# An antibody Fv against an actinomycete acyl carrier protein

The surface that this antibody covers on an acyl carrier protein from Actinomycetes combines a helical face, carrying exposed valines and arginines, with a neighboring loop that presents a phenylalanine and several backbone groups. The structures and outcomes described here are model predictions, and none has been tested experimentally.

The target sequence is: MNKTDVVAVIIEELGARGCHLSGADLESDLIGAGMNSVNLVRVLSSLENRFDIEFDSSGFFTRPVTIARLEAEITSRVG

The starting design is: VH: QVQLVQSGAEVKKPGASVKVSCKASGYSFRDSIMHWVRQAPGQGLEWMGYILADNGDTEYNQKFKDRVTMTRDTSTSTVYMELSSLRSEDTAVYYCARVNIYNQRNMYWGQGTLVTVSS VL: DVVMTQSPLSLPVTLGQPASISCRSSQSVVDSDGDTMLHWFQQRPGQSPRRLIYKVSNRISGVPDRFSGSGSGTDFTLKISRVEAEDVGVYYCSQDLDGRMTFGGGTKVEIK

Co-folded model of the target and the binder:
């Protein structure tokens, strides 16, 4: 699965919760872009299920959550 | 075990502000969503908002958004709820409640803080 | 906001008999993953609330199996199969579909 496919899935999951972004928004802080923390955690849970991965859950929000970050973390864990 | 200990009861005049604290122990503070819920005497539960302990992100009930501020201090594992421009209708017990952000199954409540607003 | 409506407001029950509490949401509370974000709380006299059931039917650890939740769409039910004296209190349904909680008005359960 390539980077473009992963990004498309992330954008789809964000859109399902009312956050409508595109490939031009890879570095946008998702909380600042219309996601609240509860809905963002629900997006993370959906992505874990779709890619059969586990994010590091402790202290996840100490850094901004962006599409680019999610893609990199997903890609590093898919195996 | 998770414990939430709130500050003591307050008596305020109309127009004043109140700041209620909620100190967490027994689990990772930074993995918490901290809700604030109030209950007027003889009435039901009213959600006021939450704060994410990790980064301080807040979500407020629109009813209160011009008067409520939630903050946290990670060094003391404490959240605060401040309500300004108090009215007699703000007389209530104020609860903090903790949910782990990553599973959101269990919810742990503080003991409540009575705030009385009277002239 | 999602309005939660409970009935009855007051429910006197004979000890050992069943109790049933209804909750209706003004709109769907099903998230995009298919989870129904409907929860039940108990508040005993003089105590803080506690969660009994999450996501319609899942009991919190330590909640007796005489408590059960059911429902779908916008209509939900909390049942107590045999009411005990310790079950006196006010019961609330709640939703948090978009991270913003709303509560029903409560149902006061009393022994008659």
């Amino acid at each position: 699965m390539n980077k473009t496919d992963v990004v498309a899935v992330i954008i789809e999951e964000l859109g399902a919760r009312g956050c409508h972004l595109s490939g031009a928004d890879l570095e946008s802080d998702l909380i600042g872009a219309g996601m609240n923390s509860v809905n963002l955690v629900r997006v993370l849970s959906s992505l874990e299920n779709r890619f059969d991965i586990e994010f590091d859950s402790s202290g996840f929000f100490t850094r901004p959550v962006t599409i680019a970050r999610l893609e990199a973390e997903i890609t590093s864990r898919v195996g | 075990q998770v414990q939430l200990v709130q500050s003591g009861a307050e008596v305020k005049k109309p127009g004043a502000s109140v700041k209620v604290s909620c100190k967490a122990s027994g689990y990772s503070f930074r993995d918490s969503i901290m809700h604030w819920v109030r209950q007027a005497p003889g009435q039901g539960l009213e959600w006021m908002g939450y704060i994410l302990a990790d980064n301080g992100d807040t979500e407020y009930n629109q009813k209160f958004k011009d008067r409520v501020t939630m903050t946290r201090d990670t060094s003391t594992s404490t959240v605060y709820m401040e309500l300004s421009s108090l009215r007699s209708e703000d007389t209530a017990v104020y609860y903090c409640a903790r949910v782990n952000i990553y599973n959101q199954r269990n919810m742990y409540w503080g003991q409540g803080t009575l705030v009385t607003v009277s002239s | 906001d999602v309005v939660m409506t409970q009935s009855p407001l007051s429910l006197p029950v004979t000890l050992g008999q069943p109790a049933s509490i209804s909750c209706r949401s003004s709109q769907s509370v099903v998230d995009s993953d298919g989870d129904t974000m409907l929860h039940w709380f108990q508040q005993r006299p003089g105590q803080s609330p506690r969660r009994l059931i999450y996501k319609v039917s899942n009991r919190i650890s330590g909640v007796p199996d005489r408590f059960s939740g059911s429902g779908s769409g916008t209509d939900f039910t909390l049942k107590i199969s045999r009411v005990e004296a310790e079950d006196v209190g006010v019961y609330y349904c709640s939703q948090d579909l978009d991270g913003r909680m709303t509560f029903g008005g409560g149902t006061k359960v009393e022994i008659k």

Residues are numbered sequentially along each chain, not by an antibody numbering scheme. At the start, the heavy chain covers target S37, V38 and V41 and the loop from S57 to F61, while the light chain faces target R17, N36, R42 and S46. Each mutant is made from, and compared with, the best design so far, called the working design.

## The target's R42 and its S57–F61 loop

The first mutant is light-chain L97Y, in CDR3, where the leucine hydrogen-bonds to target R42 through its backbone. The result is a large predicted loss, and the starting design is kept. The mutant cannot be placed reliably on the target, and a backbone bond that tyrosine could also make does not explain why.

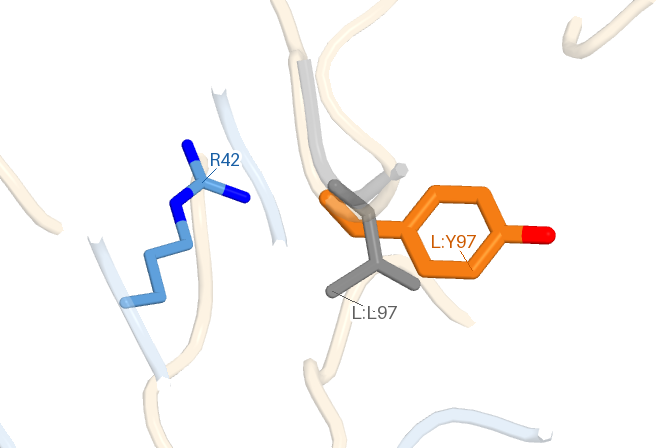
Light-chain L97Y beside target R42, with the old side chain in gray, the new one in orange and target residues in blue. In every panel, a dashed line is a polar contact in that particular model; the description keeps to bonds found in a majority of the models.

Heavy-chain D54N/D57A changes two CDR2 aspartates. D54 lies against target G59 and F61 and bonds to the F61 backbone, while D57 touches target I31 and bonds to both the backbone and side chain of S37. Predicted affinity falls sharply, and the pair is discarded. No dependable binding pose emerges. Alanine has no side-chain hydrogen bonds to offer and asparagine is a weaker acceptor than aspartate, so either swap could be responsible.

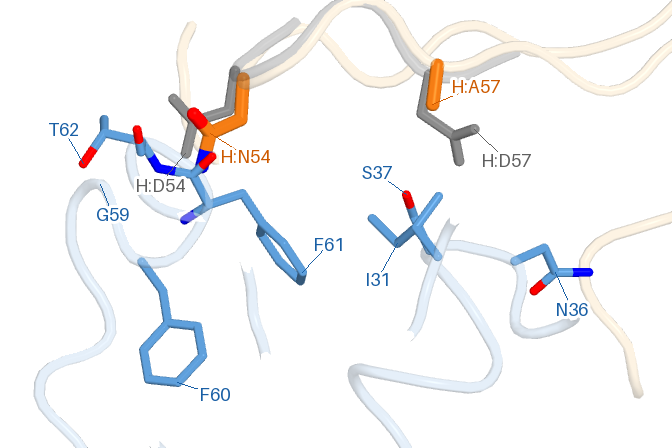
Heavy-chain D54N/D57A, overlaid on the earlier pose, with target I31, N36, S37 and G59 to T62.

In heavy-chain CDR3, Y102K replaces a tyrosine that rests on target S57 and bonds to its backbone. The swap is computed to be favorable and enters the working design. Lysine still lies against S57, but also forms a salt bridge with target E48 and a hydrogen bond to the F55 backbone. Reaching that carboxylate with a long, positively charged side chain probably accounts for the gain here.

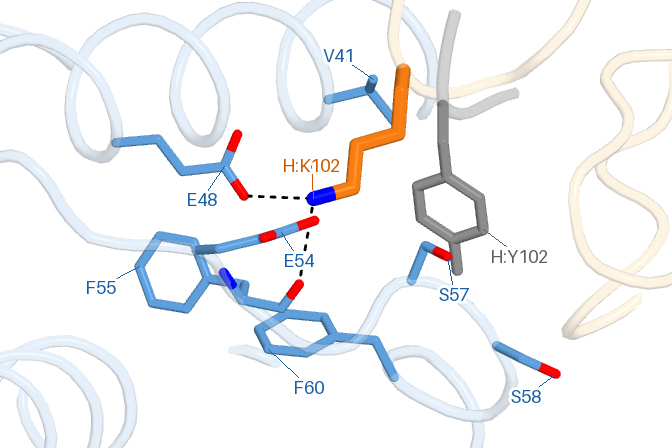
Heavy-chain Y102K among target residues including E48, F55 and S57.

## Around the target's S37–R42 helix

Light-chain L97W puts tryptophan in place of the leucine whose backbone bonds to target R42. This mutant is expected to be a weaker binder and is set aside. The backbone bond survives, but light-chain D33 loses its hydrogen bond to target S46, and light-chain S32 comes to rest on R17. The bulky ring may shift the neighboring CDR1 without adding a contact of its own.

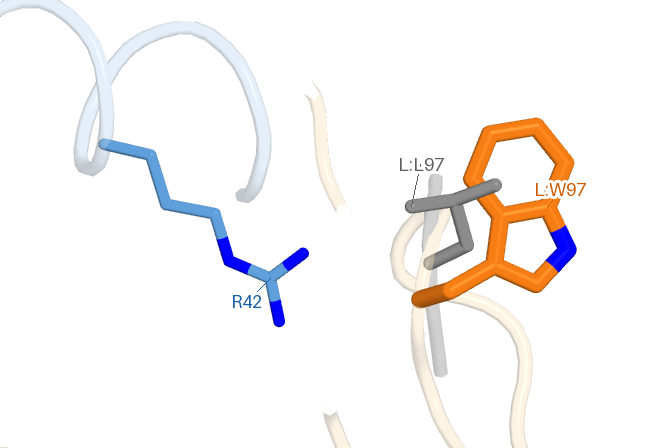
Light-chain L97W next to target R42.

Heavy-chain Q104K alters a CDR3 glutamine that only grazes target V38, V41 and R42. A large loss is predicted, so glutamine stays. The modelled arrangement of the complex becomes uncertain. A positive charge is plausibly ill suited to a site bounded by valines and an arginine.

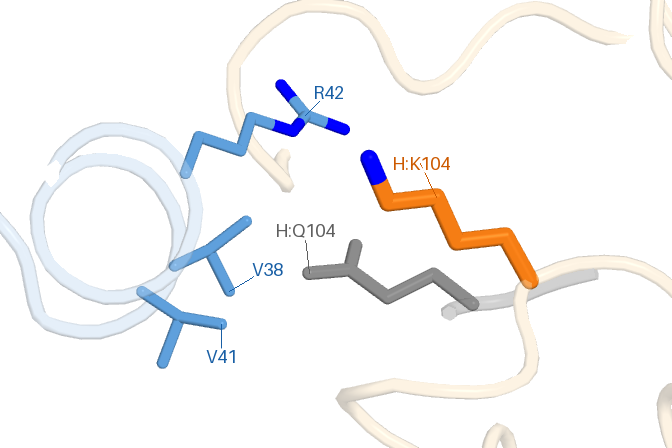
Heavy-chain Q104K with target V38, V41 and R42.

Light-chain G99, in faint contact with target V38, N39 and R42, is the site of the swap G99V. It is computed to be strongly unfavorable and is not kept. With no trustworthy pose to inspect, the cause is open, but a branched side chain may crowd the helix or forbid a backbone conformation that glycine allows.

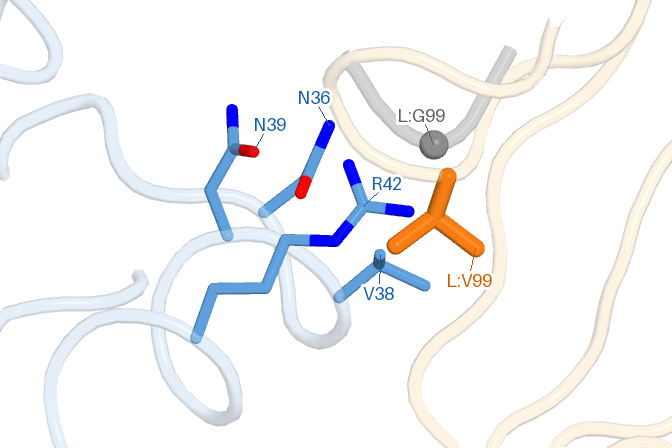
Light-chain G99V, overlaid on the earlier pose, near target N36, V38, N39 and R42.

Heavy-chain L52N exchanges a CDR2 leucine that sits against target S37 and F61. Predicted affinity rises, and N52 is carried forward. The asparagine gives up the F61 contact but stays against S37 and hydrogen-bonds to it, while heavy-chain D57 gains packing against target I31. An amide of similar size to leucine probably suits the serine better because it provides a polar partner.

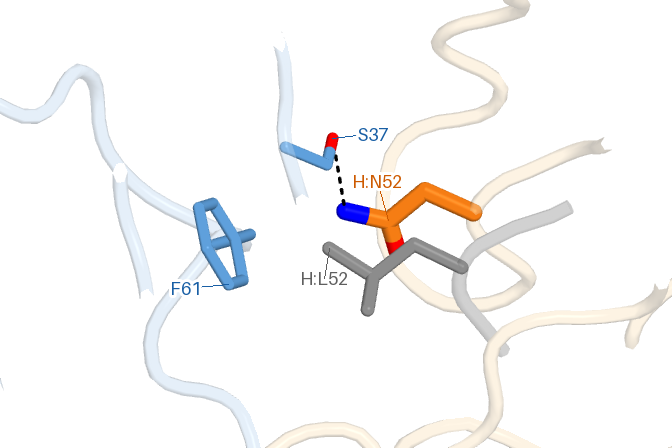
Heavy-chain L52N with target S37 and F61.

## The light chain and the target's arginines

Light-chain M37L/L97Y combines a swap at a CDR1 methionine that scarcely reaches target R42 with a second test of tyrosine at 97, where the leucine backbone bonds to the same arginine. Together they give a predicted gain, and both join the working design. L37 now lies against R42, and Y97 preserves the backbone bond. Closer packing on the arginine is a plausible reason, but M37L is never tested alone. The heavy chain has also changed since L97Y was first tried, so neither swap can be given the credit.

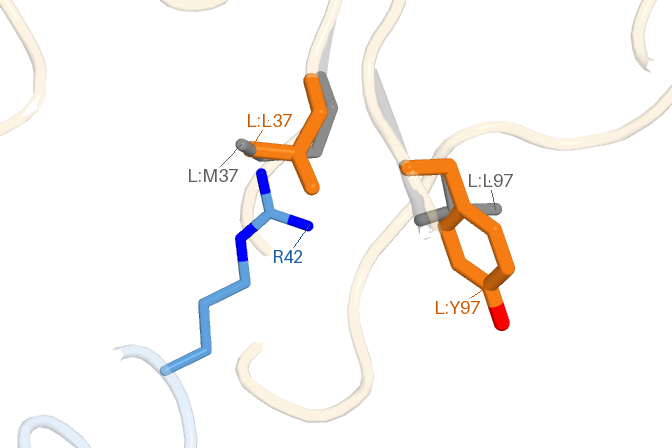
Light-chain M37L/L97Y around target R42.

Light-chain D96L removes a CDR3 aspartate that holds target R42 by a salt bridge and a backbone hydrogen bond. The mutant is expected to be a much weaker binder and is dropped. Leucine settles against target V38 instead, and light-chain Y97 also loses its bond to R42. Although light-chain D98 gains a bond to target N39, the new contacts apparently cannot make up for the arginine losing its counter-charge.

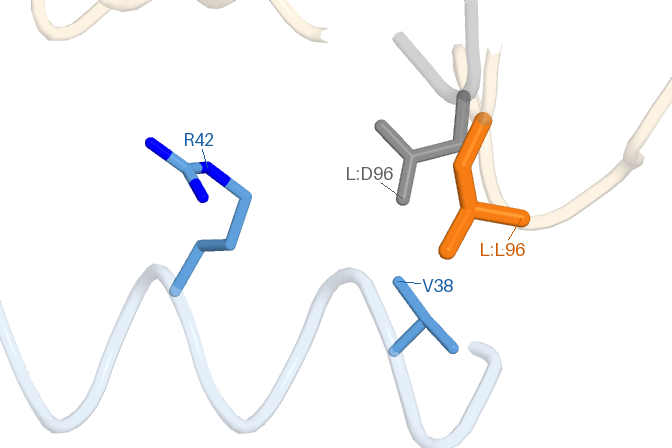
Light-chain D96L with target V38 and R42.

Light-chain D33Q neutralizes a CDR1 aspartate that forms a salt bridge with target R17 and bonds to S46, but also lies near the like-charged E13. Predicted affinity falls, and the aspartate is retained. Glutamine hydrogen-bonds to both E13 and S46, and light-chain S32 picks up a contact with target A16, yet the salt bridge is gone. Attraction to R17 seems to be worth more than relief from the repulsion.

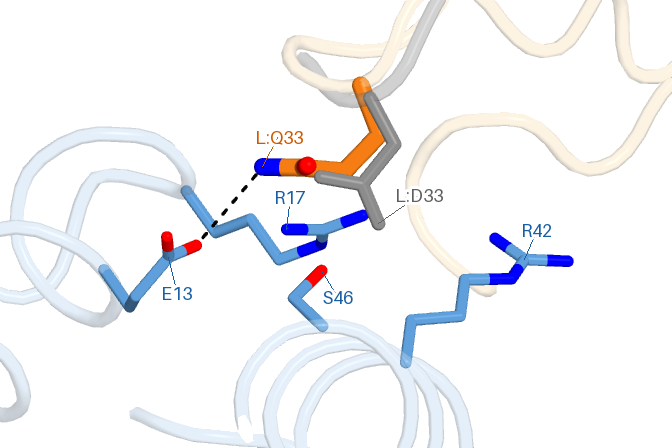
Light-chain D33Q among target E13, R17, R42 and S46.

## The target's hydrophobic patch and its charged rim

Heavy-chain I101V/Q104L shortens an isoleucine lying on target F61 and replaces the glutamine that just brushes V38 and V41. The pair is computed to be favorable and is adopted. V101 keeps the F61 contact, L104 rests against target V41 and R42, and heavy-chain N52 now reaches F61. Leucine may suit the valine and the aliphatic stretch of the arginine better than a polar side chain does, although the two swaps are not tested separately.

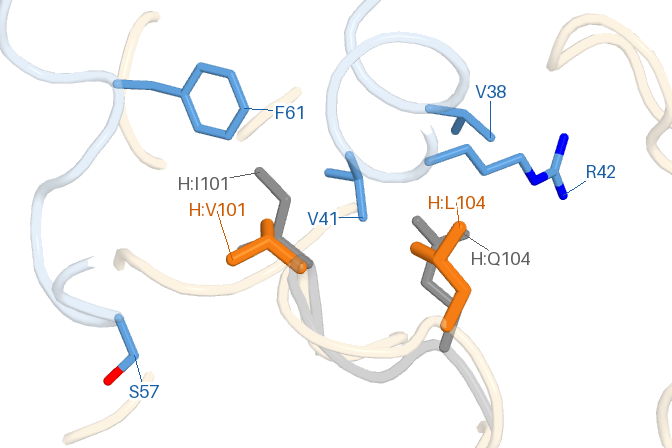
Heavy-chain I101V/Q104L with target V38, V41, R42, S57 and F61.

The next mutant pairs heavy-chain I33M with light-chain D31N. The isoleucine is at the fringe of target S37 and V38, and the aspartate forms a salt bridge with target R17. The predicted loss is large, and neither swap is kept. M33 lies against S37 and light-chain D98 gains a backbone bond to target N39, but N31 leaves R17 and only skims R42. The missing salt bridge is a likely cause, though the methionine may contribute.

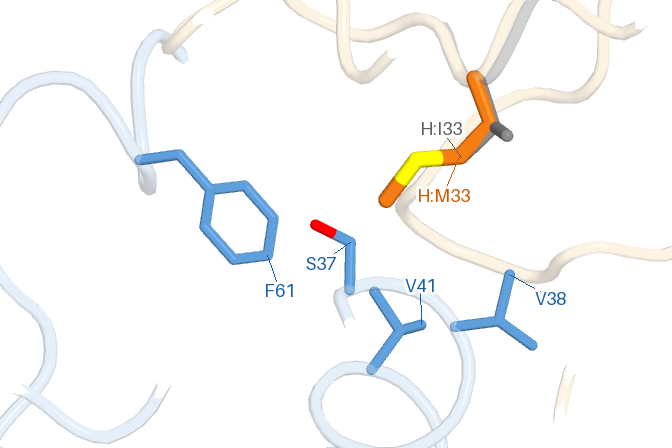
Heavy-chain I33M near target S37, V38, V41 and F61.

Light-chain D96L is then tried on the updated working design, where the aspartate still makes its salt bridge and backbone bond to target R42. Predicted affinity again drops steeply, and D96 stays. Leucine once more turns to target V38, and this time heavy-chain D54 loses its contacts with target G59, F61 and T62. The same outcome in two backgrounds suggests that the pairing with R42 helps position the whole Fv.

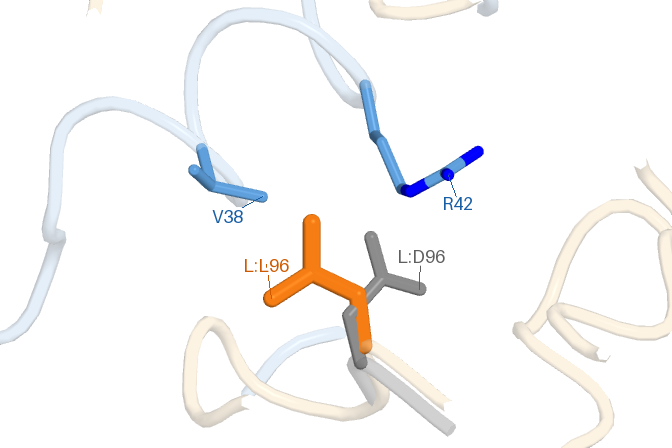
Light-chain D96L in the updated design, beside target V38 and R42.

Heavy-chain V101I/K102Y restores two starting residues, replacing the valine on target F61 and the lysine that touches S57 and pairs with E48. Predicted affinity is essentially unchanged, and the working design stands. I101 contacts both V41 and F61, while Y102 lies along target S57, S58 and F60 and bonds to the backbone of G59 and F60. Several nearby contacts also rearrange. This wider hold on the loop may offset the lost salt bridge, so the earlier advantage of lysine appears to depend on its surroundings.

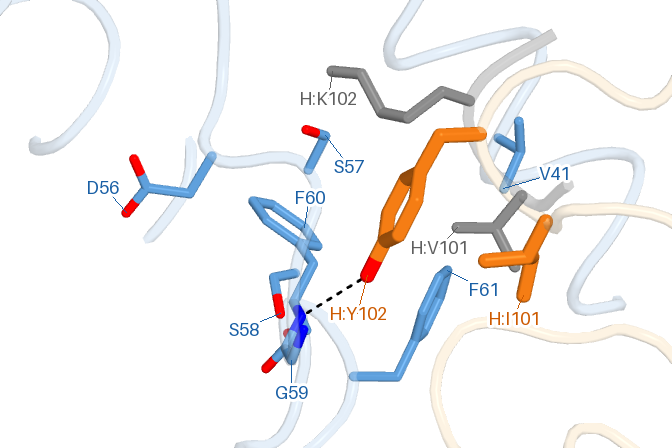
Heavy-chain V101I/K102Y with target V41 and D56 to F61.

Heavy-chain N55Q is combined with light-chain Y97E. The asparagine rests on target F61, and the tyrosine is by now only marginally in contact with R42. The combination is computed to be highly unfavorable and is discarded. Q55 makes only glancing contact with target D29 and F61, E97 bonds to R42 through its backbone without forming a salt bridge, and heavy-chain D57 loses its bond to the target S37 backbone. These modest changes do not readily explain so large a loss.

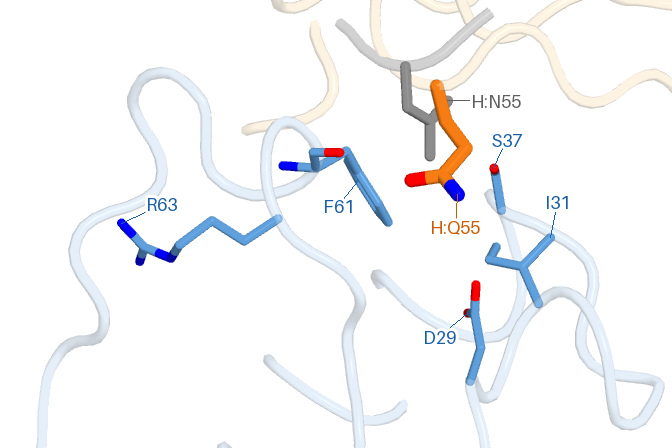
Heavy-chain N55Q near target D29, I31, S37, F61 and R63.

Heavy-chain L104F and light-chain L37P together replace two leucines that lie against target R42, the first of which also touches V41. A much weaker binder is expected, so both leucines remain. F104 contacts target V38 and V41 but no longer R42, while P37 still touches the arginine. The ring may be too large for its site, or proline may distort the light-chain backbone, and this mutant cannot distinguish the two.

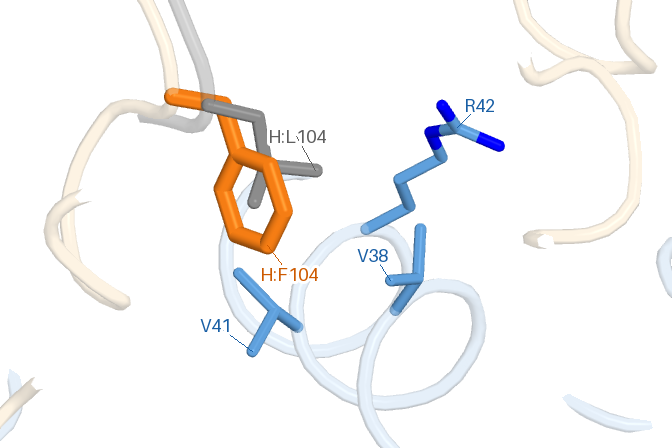
Heavy-chain L104F with target V38, V41 and R42.

Heavy-chain N55S shortens the asparagine that rests on target F61. There is no appreciable predicted gain or loss, and asparagine is kept. Serine hardly reaches S37 or F61, and heavy-chain D57 loses its hydrogen bonds to target S37. Neither the packing at 55 nor those bonds therefore seem indispensable in this background.

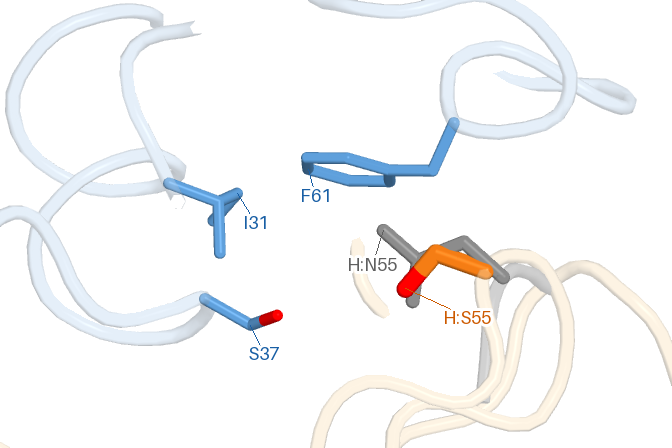
Heavy-chain N55S with target I31, S37 and F61.

## The interface as a whole

The best design carries heavy-chain L52N/I101V/Y102K/Q104L and light-chain M37L/L97Y. It is predicted to bind much more strongly than the starting design, with a confidently modelled interface.

Its sequence is: VH: QVQLVQSGAEVKKPGASVKVSCKASGYSFRDSIMHWVRQAPGQGLEWMGYINADNGDTEYNQKFKDRVTMTRDTSTSTVYMELSSLRSEDTAVYYCARVNVKNLRNMYWGQGTLVTVSS VL: DVVMTQSPLSLPVTLGQPASISCRSSQSVVDSDGDTLLHWFQQRPGQSPRRLIYKVSNRISGVPDRFSGSGSGTDFTLKISRVEAEDVGVYYCSQDYDGRMTFGGGTKVEIK

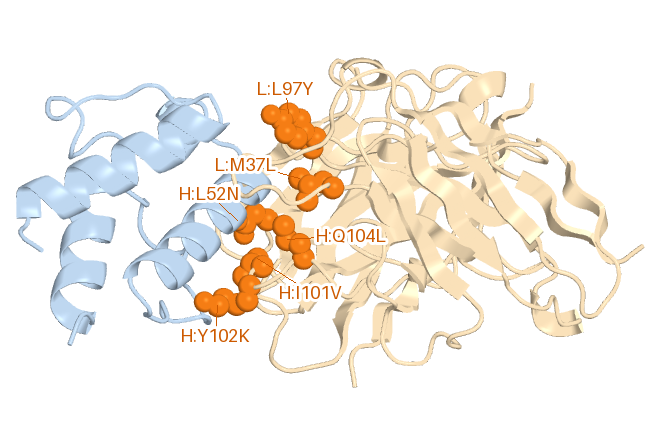
The final complex, with the target in pale blue, the binder in pale orange and the side chains that differ from the start as orange spheres.

On the light chain, the predictions favor acidic side chains facing the target's arginines. The clearest cases are D96 against R42 and D33 against R17, the latter despite nearby target E13. D31 probably helps hold R17 too, though it is changed only alongside another swap. Light-chain 99 is best left as glycine.

Over the target's hydrophobic patch, the predictions favor medium-sized aliphatic residues: leucines at heavy-chain 104 and light-chain 37 around V41 and R42, and valine or isoleucine at heavy-chain 101 on F61. The evidence for these comes from paired swaps. Polar partners are favored at the edges, with asparagine at heavy-chain 52 for target S37, and heavy-chain D54 and D57 best retained together. Heavy-chain 102 can use lysine to reach target E48 or, alongside I101, tyrosine to follow the loop, and heavy-chain 55 tolerates serine.

The changes to avoid, according to these predictions, are neutralizing the aspartates that pair with the target's arginines, placing a positive charge at heavy-chain 104, and combining phenylalanine there with proline at light-chain 37. Large rings at light-chain 97 call for caution, since tryptophan is unfavorable and tyrosine is accepted only in the company of other swaps.